A lone glycine sits just past the end of a helix, between an aspartate and a tyrosine. With no side chain in the way, its backbone lies open to an approaching binder. It belongs to our target, an HTH cro/C1-type domain-containing protein, and the binder is an antibody Fv.

The target sequence: MRNRLKELRARDGYNQTQLAKQAGISRQTVSLIERNEFTPSILTAVKISRVFKERVEDVFIIEEEK

The starting design: VH: QVQLQESGPGLVKPSETLSLTCTVSGFSISSGFWSWIRQPPGKGLEWIGYINHSGRTYFHSPLKSRVTISVDTSKNQFSLKLSSVTAADTAVYYCAKNRESTDPDLGNRLGFDYWGQGTLVTVSS VL: DIQMTQSPSSLSASVGDRVTITCRASENIDKLLAWYQQKQGKAPKLLLYATSNLADGVPSRFSGSGSGTDYTLTISSLQPEDFATYFCQHNLTIEPTFGQGTKLEIK

Predicted structure:
């Protein structure tokens, strides 16, 4: 799984603290998710995606390779 | 350098739509973050909303049902429409630009470093 | 919404005085605070951003400090041109809010 957090927060003018506040999560959690060091829960992924007004699947890219 | 100037009618009747345009020079409107901010006479400042360089808008929650912000890139302008106005909407209206940063860890919404001169809009019968 | 409360509402001071204006946020804003100067009949002018960073062209007699909920604007030696109203503003969330203003009158 990869994500567009760094791209989207630059697009919308957020630093990590601002994104965290808007999504209702900690800045540390934002940082870990952005670096792919933590996989968000479905609820956390939805909260983040709603900040950007994007669909979850367009923020968190899941590859279907098996 | 970057200059902003508001234009539009100074008198609007109750229940009608307030419509203002901000003309930008010295910078492309398709880049940056562009806001409308108002100040009732003798009172404080209230942010109304913005449009960013990707065309996305965000509005002050109490006003969002009445606010439209749009851009005309061919004229390098962005506009405010505020519908269903009342006397409480009487204010000086400013357009403003957020300062930019190349560091995404700082963000681009750390303050408004360019402002128009302001235009008074009075809502009166 | 995050409320910003300034103190005092107005003050008078003499040229050369050290002036301090405070701004209190209703919650931690993590130093994401700006200060503005507004002269009568004019648009606001950005003085400081992110608590303590001077905006371009702002004299070094202006300084800012604070953290959490409590922030301060200081003018180290008041000049005649500093007569104005001063506003703080948070930018922690997408919806910035301003303090109600502090009117500085020079004796």
């Amino acid at each position: 799984m990869r994500n567009r957090l760094k791209e989207l927060r630059a697009r919308d003018g957020y630093n990590q603290t601002q994104l965290a506040k808007q999504a209702g999560i900690s800045r540390q959690t934002v940082s870990l998710i952005e670096r792919n060091e933590f996989t968000p829960s479905i609820l956390t992924a939805v909260k983040i995606s709603r900040v950007f007004k994007e669909r979850v699947e367009d923020v968190f890219i899941i590859e279907e390779e098996k | 350098q970057v200059q902003l100037q508001e234009s539009g009618p100074g008198l609007v009747k109750p229940s009608e739509t307030l419509s203002l345009t901000c003309t930008v020079s010295g910078f492309s409107i398709s880049s940056g973050f562009w806001s409308w901010i108002r100040q009732p006479p003798g009172k404080g400042l209230e942010w109304i909303g913005y449009i960013n360089h990707s065309g996305r808008t965000y509005f002050h929650s109490p006003l969002k049902s009445r606010v439209t912000i749009s851009v005309d890139t061919s004229k390098n302008q962005f506009s405010l429409k505020l519908s269903s106005v009342t006397a409480a909407d009487t204010a000086v209206y400013y357009c403003a630009k957020n300062r930019e940063s190349t560091d995404p860890d700082l963000g681009n919404r750390l303050g408004f470093d360019y402002w128009g001169q302001g235009t008074l809009v009075t809502v009166s019968s | 919404d995050i409320q910003m409360t300034q103190s005092p509402s107005s003050l008078s001071a003499s040229v050369g005085d050290r002036v301090t204006i405070t701004c209190r946020a209703s919650e931690n804003i993590d130093k994401l605070l700006a200060w503005y100067q507004q002269k009568q009949g004019k648009a606001p002018k950005l003085l400081l951003y992110a608590t303590s960073n001077l905006a371009d062209g702002v004299p070094s007699r202006f300084s800012g400090s604070g953290s959490g909920t409590d922030y301060t604007l200081t003018i180290s030696s008041l000049q005649p041109e500093d007569f104005a109203t001063y506003f703080c503003q948070h930018n922690l969330t997408i919806e910035p809010t301003f303090g109600q203003g502090t009117k500085l009158e020079i004796k």

Every structure here is computed, and every verdict on binding comes from a prediction of the interface, with nothing measured. Antibody residues carry H: or L: for the heavy or light chain, and target residues have no prefix. Numbering runs sequentially along each chain.

That glycine is Gly13. At the start, H:Phe33 rests against it and Asp12, while the second heavy-chain loop reaches Arg11 and the stretch from Val51 to Glu54. The third heavy-chain loop meets Tyr14 and Asn15, and the light chain covers the helix bearing Thr17, Gln18, Lys21 and Gln22.

Against the target, the variant with H:F33I, H:H53Q and L:N91L is predicted to perform worse than the starting design. Beforehand, H:Phe33 covers Asp12 and Gly13, H:His53 leans on Arg11, and the backbone of L:Asn91 hydrogen-bonds to Gln18. Afterwards the antibody has no reliable placement, so the contacts cannot tell us which swap is responsible.

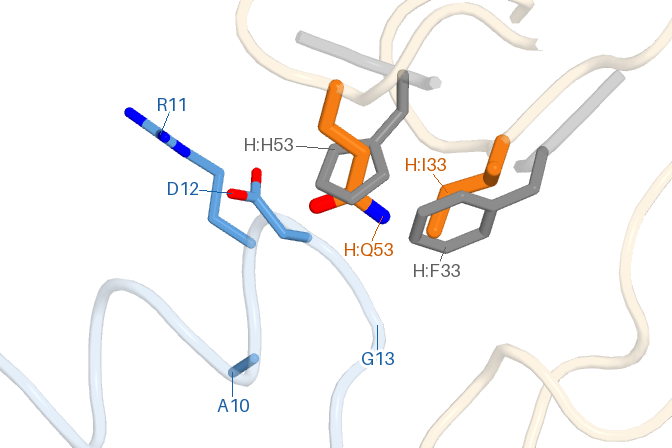
H:F33I and H:H53Q near target Ala10, Arg11, Asp12 and Gly13, with old side chains in gray, new ones in orange and target residues in blue. These views use one predicted model apiece and draw its polar contacts as dashes; some don't hold up in repeat predictions, and the text doesn't count them.

If you make H:S54W and H:L106I, predicted binding stays put. Tryptophan lies against Arg11, which serine only grazed, but H:His53 loses its contact there and H:Asn52 loses its hydrogen bond to Asp12. Gains and losses may cancel. H:Ile106 keeps the bond to Asn15, which comes from its backbone and needs no particular side chain. Neither swap is kept.

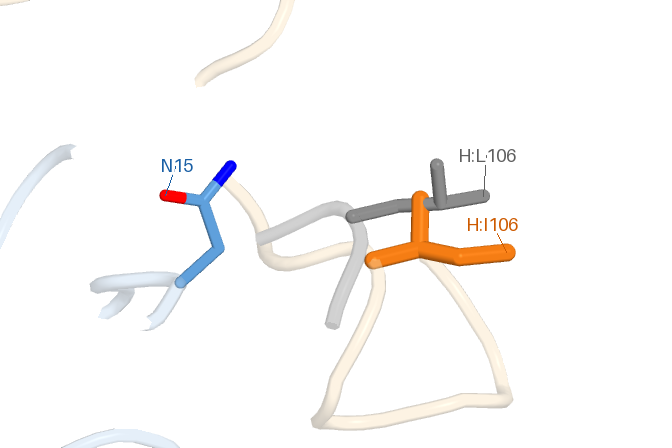
H:L106I beside target Asn15.

The thing to know about L:L32I with L:L92I is that the pair strengthens the predicted interaction. L:Ile32 eases away from Thr17, while L:Ile92 touches both Thr17 and Lys21, where leucine met only Lys21. Isoleucine branches close to the backbone, which may suit threonine's methyl group and lysine's hydrocarbon stem. The backbones of H:Arg109 and L:Asn28 gain hydrogen bonds to Gln18 and Lys21 respectively, although H:Asn52, H:His53 and L:Thr93 lose contacts. Both swaps carry forward.

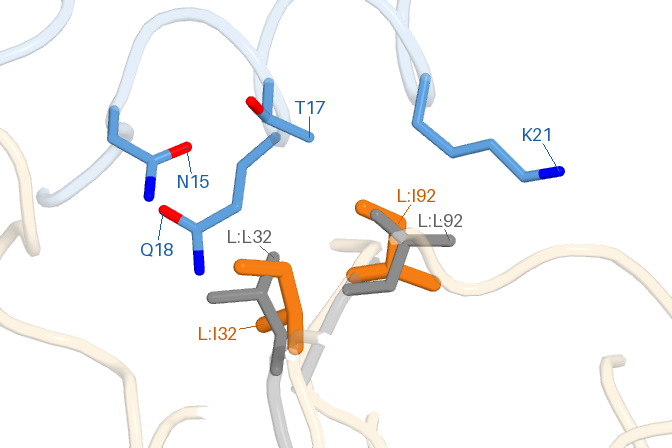
L:L92I and L:L32I with target Asn15, Thr17, Gln18 and Lys21.

The H:F33T and H:Y58H variant performs far worse in the prediction than the best design so far. H:Phe33 had been spanning Arg11, Asp12 and Gly13, with H:Tyr58 against Lys53. Both replacements are smaller, and the complex no longer settles into a credible arrangement. Threonine probably cannot cover the exposed turn as a flat ring does.

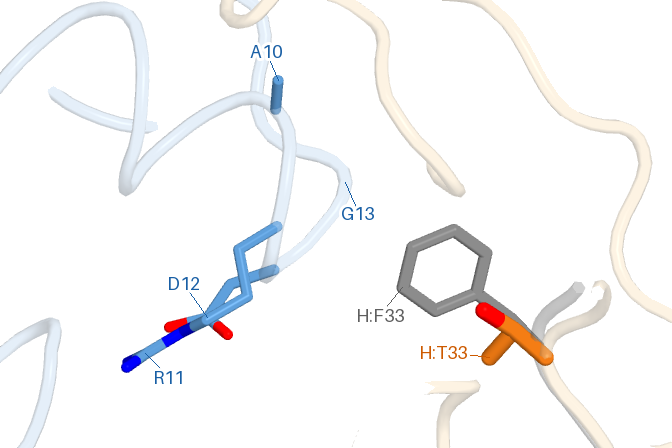
H:F33T, with the variant laid onto the earlier design's pose, near target Ala10, Arg11, Asp12 and Gly13.

Make H:T57S and H:Y58H, and computed binding holds about level. H:Ser57 lacks the backbone hydrogen bond to Lys53 that threonine made, but H:His58 still lies along that lysine, and L:Ile94 picks up Tyr14. Histidine's acceptability here points to H:F33T as the likelier problem in the previous variant. The best design so far is unchanged.

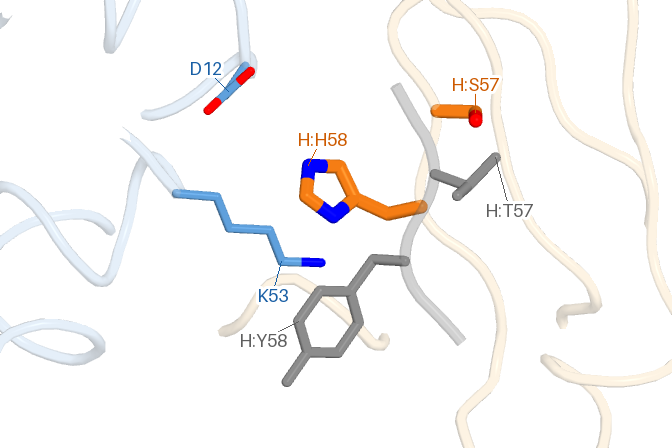
H:Y58H and H:T57S with target Asp12 and Lys53.

Taken together, H:D105S, L:N28Q and L:D30S weaken the modelled interaction. H:Ser105 gains a backbone hydrogen bond to Asn15, and L:Gln28 preserves the one to Lys21. L:Ser30, however, only brushes Thr17, where aspartate sat snugly. With L:Ile92 and L:Ile94 also gaining contacts, the drop is hard to explain, though removing negative charge near Lys21 could contribute.

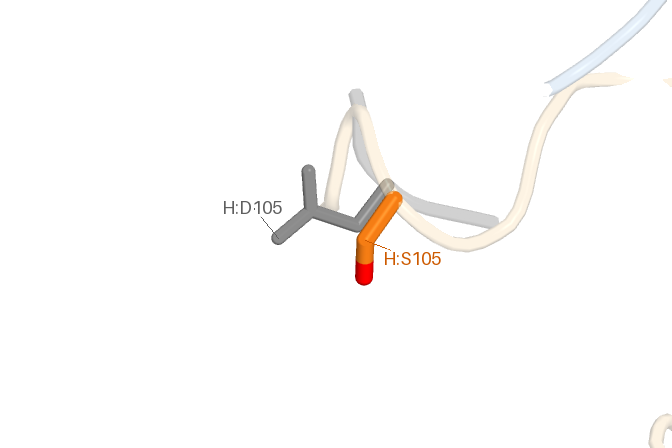
H:D105S, with no target residue close enough to be drawn.

The variant carrying H:R56Q and L:N91D is expected to do worse against the target than the best design so far. H:Arg56 sits near the like-charged Arg11, but forms a salt bridge with Glu54. Glutamine replaces that repulsion with a hydrogen bond and still reaches the backbone of target Phe52, yet gives up the bridge. L:Asp91 retains the backbone bond to Gln18. The lost charge pair is a plausible cause, despite added contacts from neighboring heavy-chain residues.

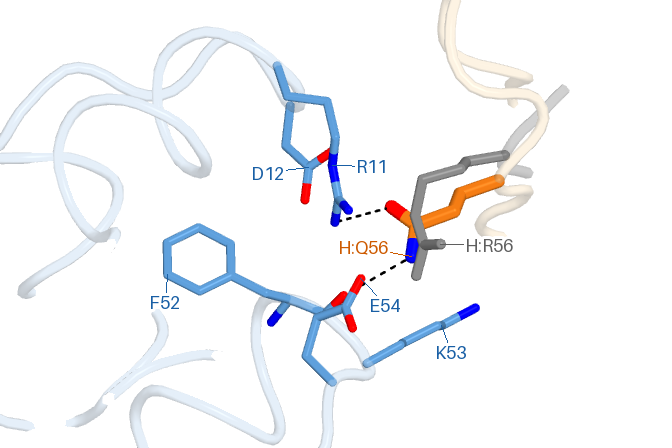
H:R56Q among target Arg11, Asp12, Phe52, Lys53 and Glu54.

If you make H:D105E and L:I94K, predicted binding falls steeply. H:Asp105 had been just skimming Asn15, whereas L:Ile94 nestled against Gln22 and hydrogen-bonded to it through the backbone. The variant has no dependable docking position. A long, charged lysine may fit poorly in place of a compact hydrophobic residue, but the glutamate cannot be ruled out.

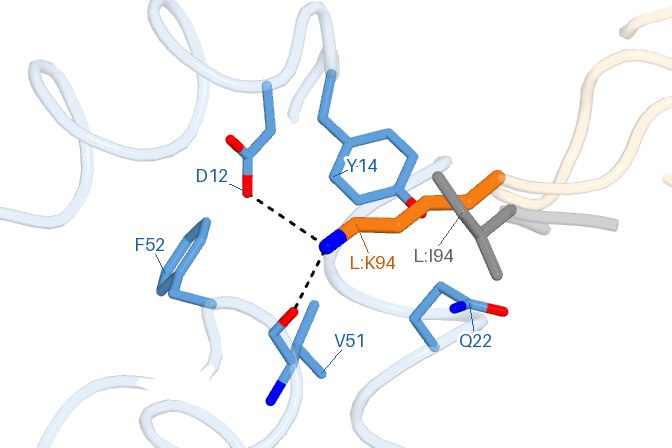
L:I94K near target Asp12, Tyr14, Gln22, Val51 and Phe52.

What H:R109K and L:I94V do is strengthen the computed interaction. Like arginine, H:Lys109 bonds to the backbone of Asp12, lies over Gly13 and Tyr14, and uses its own backbone to reach Gln18. It now meets Gly13 backbone to backbone, as does H:Asn108. The smaller L:Val94 touches Tyr14 and Gln22 only lightly, while L:Ile32 closes on Thr17 and L:Thr93 on Gln22. H:Thr57 lets go of Lys53. A closer fit around the glycine may explain the gain, and both swaps enter the best design so far.

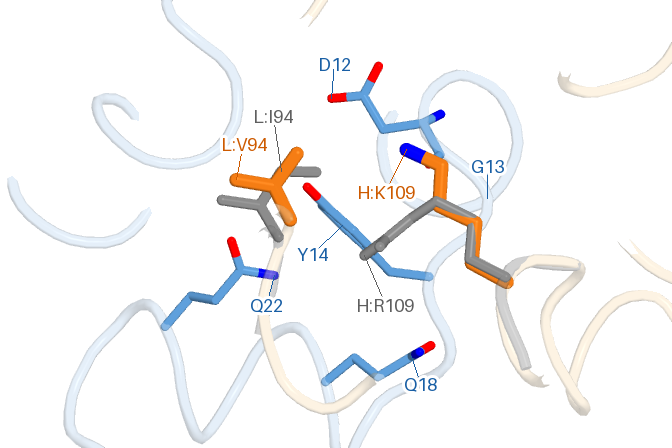
H:R109K and L:I94V with target Asp12, Gly13, Tyr14, Gln18 and Gln22.

The variant combining H:N52F, H:H53Q and H:K109R is predicted to outperform the best design so far. H:Phe52 rests on Asp12, where asparagine had only a glancing contact with Arg11. H:Gln53 hydrogen-bonds to the backbone of Arg11, while histidine had no lasting partner. The restored H:Arg109 keeps most of lysine's contacts, so lysine appears dispensable. H:Ser54 also meets Arg11, and L:Val94 settles against Tyr14 and regains the backbone bond to Gln22. Fuller coverage of the helix end probably helps, and all three swaps stay.

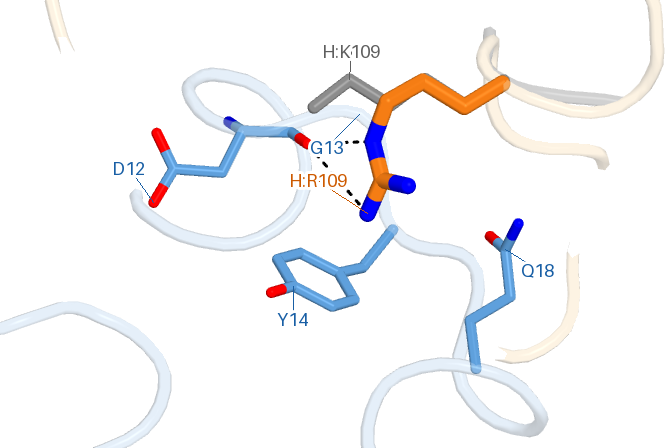
H:K109R with target Asp12, Gly13, Tyr14 and Gln18.

With H:F33S and L:N28R, expected binding goes down sharply, and no trustworthy complex emerges. Serine removes the ring that covered Arg11 through Gly13. Arginine puts a positive charge where the backbone of L:Asn28 bonded to the equally positive Lys21. Either could hurt, though the first echoes the earlier losses involving H:Phe33.

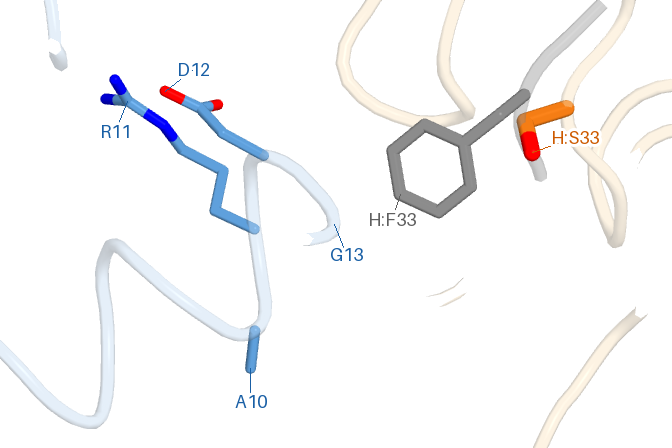
H:F33S near target Ala10, Arg11, Asp12 and Gly13.

The thing about H:F33L with L:D30E is that it greatly weakens the predicted interaction. L:Glu30 touches Thr17 as aspartate did, but H:Leu33 finds no consistent contact. H:Arg56 switches its salt bridge from Glu54 to Asp12, and H:Tyr58 gains a bond to the Val51 backbone, while H:Gln53 and H:Asn108 lose theirs to Arg11 and Gly13. The disruption centers on the heavy chain, suggesting that hydrophobicity alone cannot replace the ring.

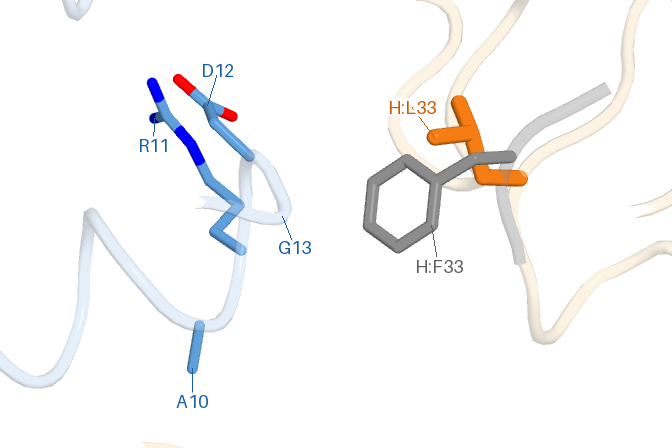
H:F33L beside target Ala10, Arg11, Asp12 and Gly13.

Against the target, the H:R56Y and L:I92P variant is modelled as far worse than the best design so far. Tyrosine cannot form arginine's salt bridge with Glu54, and proline constrains the loop where L:Ile92 met Thr17 and Lys21. The prediction cannot place this antibody with any assurance, so both explanations remain tentative.

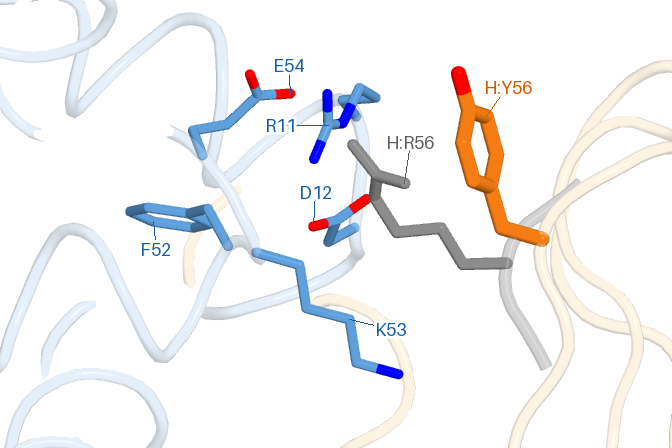
H:R56Y, with the variant laid onto the earlier design's pose, near target Arg11, Asp12, Phe52, Lys53 and Glu54.

If you make H:F52H and L:I92E, predicted binding drops a long way, and the binding geometry becomes uncertain. Histidine puts a smaller, more polar ring where H:Phe52 met Asp12. Glutamate might look like a partner for Lys21, but it removes the nonpolar surface that L:Ile92 offered to that residue and Thr17.

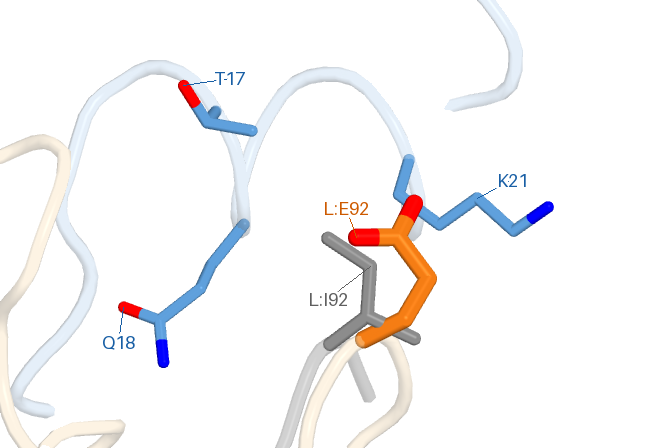
L:I92E, with the variant laid onto the earlier design's pose, near target Thr17, Gln18 and Lys21.

The pairing of H:F52P and L:T93D severely weakens the computed interaction. Proline removes the ring against Asp12 and may distort the loop. Aspartate adds charge where L:Thr93 was only in light contact with Lys21 and Gln22. No convincing complex results, so the two effects cannot be separated.

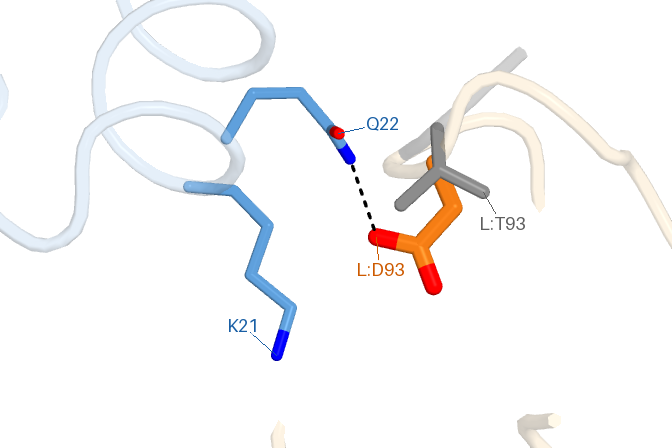
L:T93D near target Lys21 and Gln22.

The best design overall carries H:N52F, H:H53Q, L:L32I, L:L92I and L:I94V. It is predicted to bind far better than the starting design, with a confidently modelled interface.

Its sequence: VH: QVQLQESGPGLVKPSETLSLTCTVSGFSISSGFWSWIRQPPGKGLEWIGYIFQSGRTYFHSPLKSRVTISVDTSKNQFSLKLSSVTAADTAVYYCAKNRESTDPDLGNRLGFDYWGQGTLVTVSS VL: DIQMTQSPSSLSASVGDRVTITCRASENIDKILAWYQQKQGKAPKLLLYATSNLADGVPSRFSGSGSGTDYTLTISSLQPEDFATYFCQHNITVEPTFGQGTKLEIK

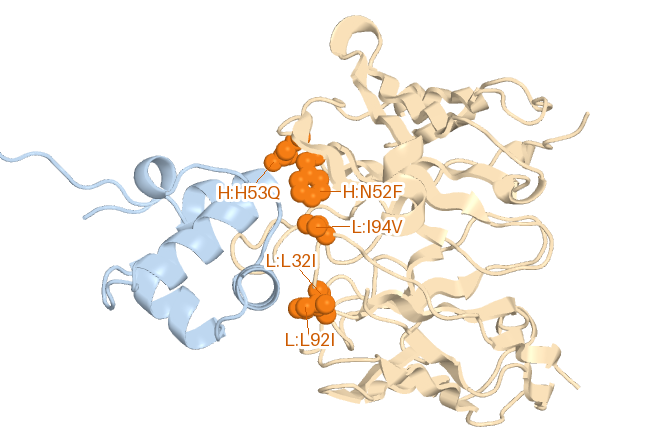
The whole final complex, with the target in pale blue, the binder in pale orange and side chains that differ from the start as orange spheres.

Every variant changes several residues, so these preferences are inferences. Around Arg11, Asp12 and Gly13, the predictions favor aromatic cover from H:Phe33 and H:Phe52, supported by hydrogen bonds to the target's backbone from H:Gln53, H:Asn108 and a long, basic side chain at H:109. They also favor arginine at H:56, paired with Glu54, and accept either tyrosine or histidine at H:58 beside Lys53.

Along the helix from Thr17 to Gln22, the predictions favor compact, branched hydrophobic residues: isoleucine at L:32 and L:92, and valine at L:94. L:Glu27 supplies a salt bridge to Lys21 from the outset. The swaps to avoid are those that remove the ring at H:33 or the positive charge at H:56, put proline at H:52 or L:92, or bring charged side chains into L:92 through L:94.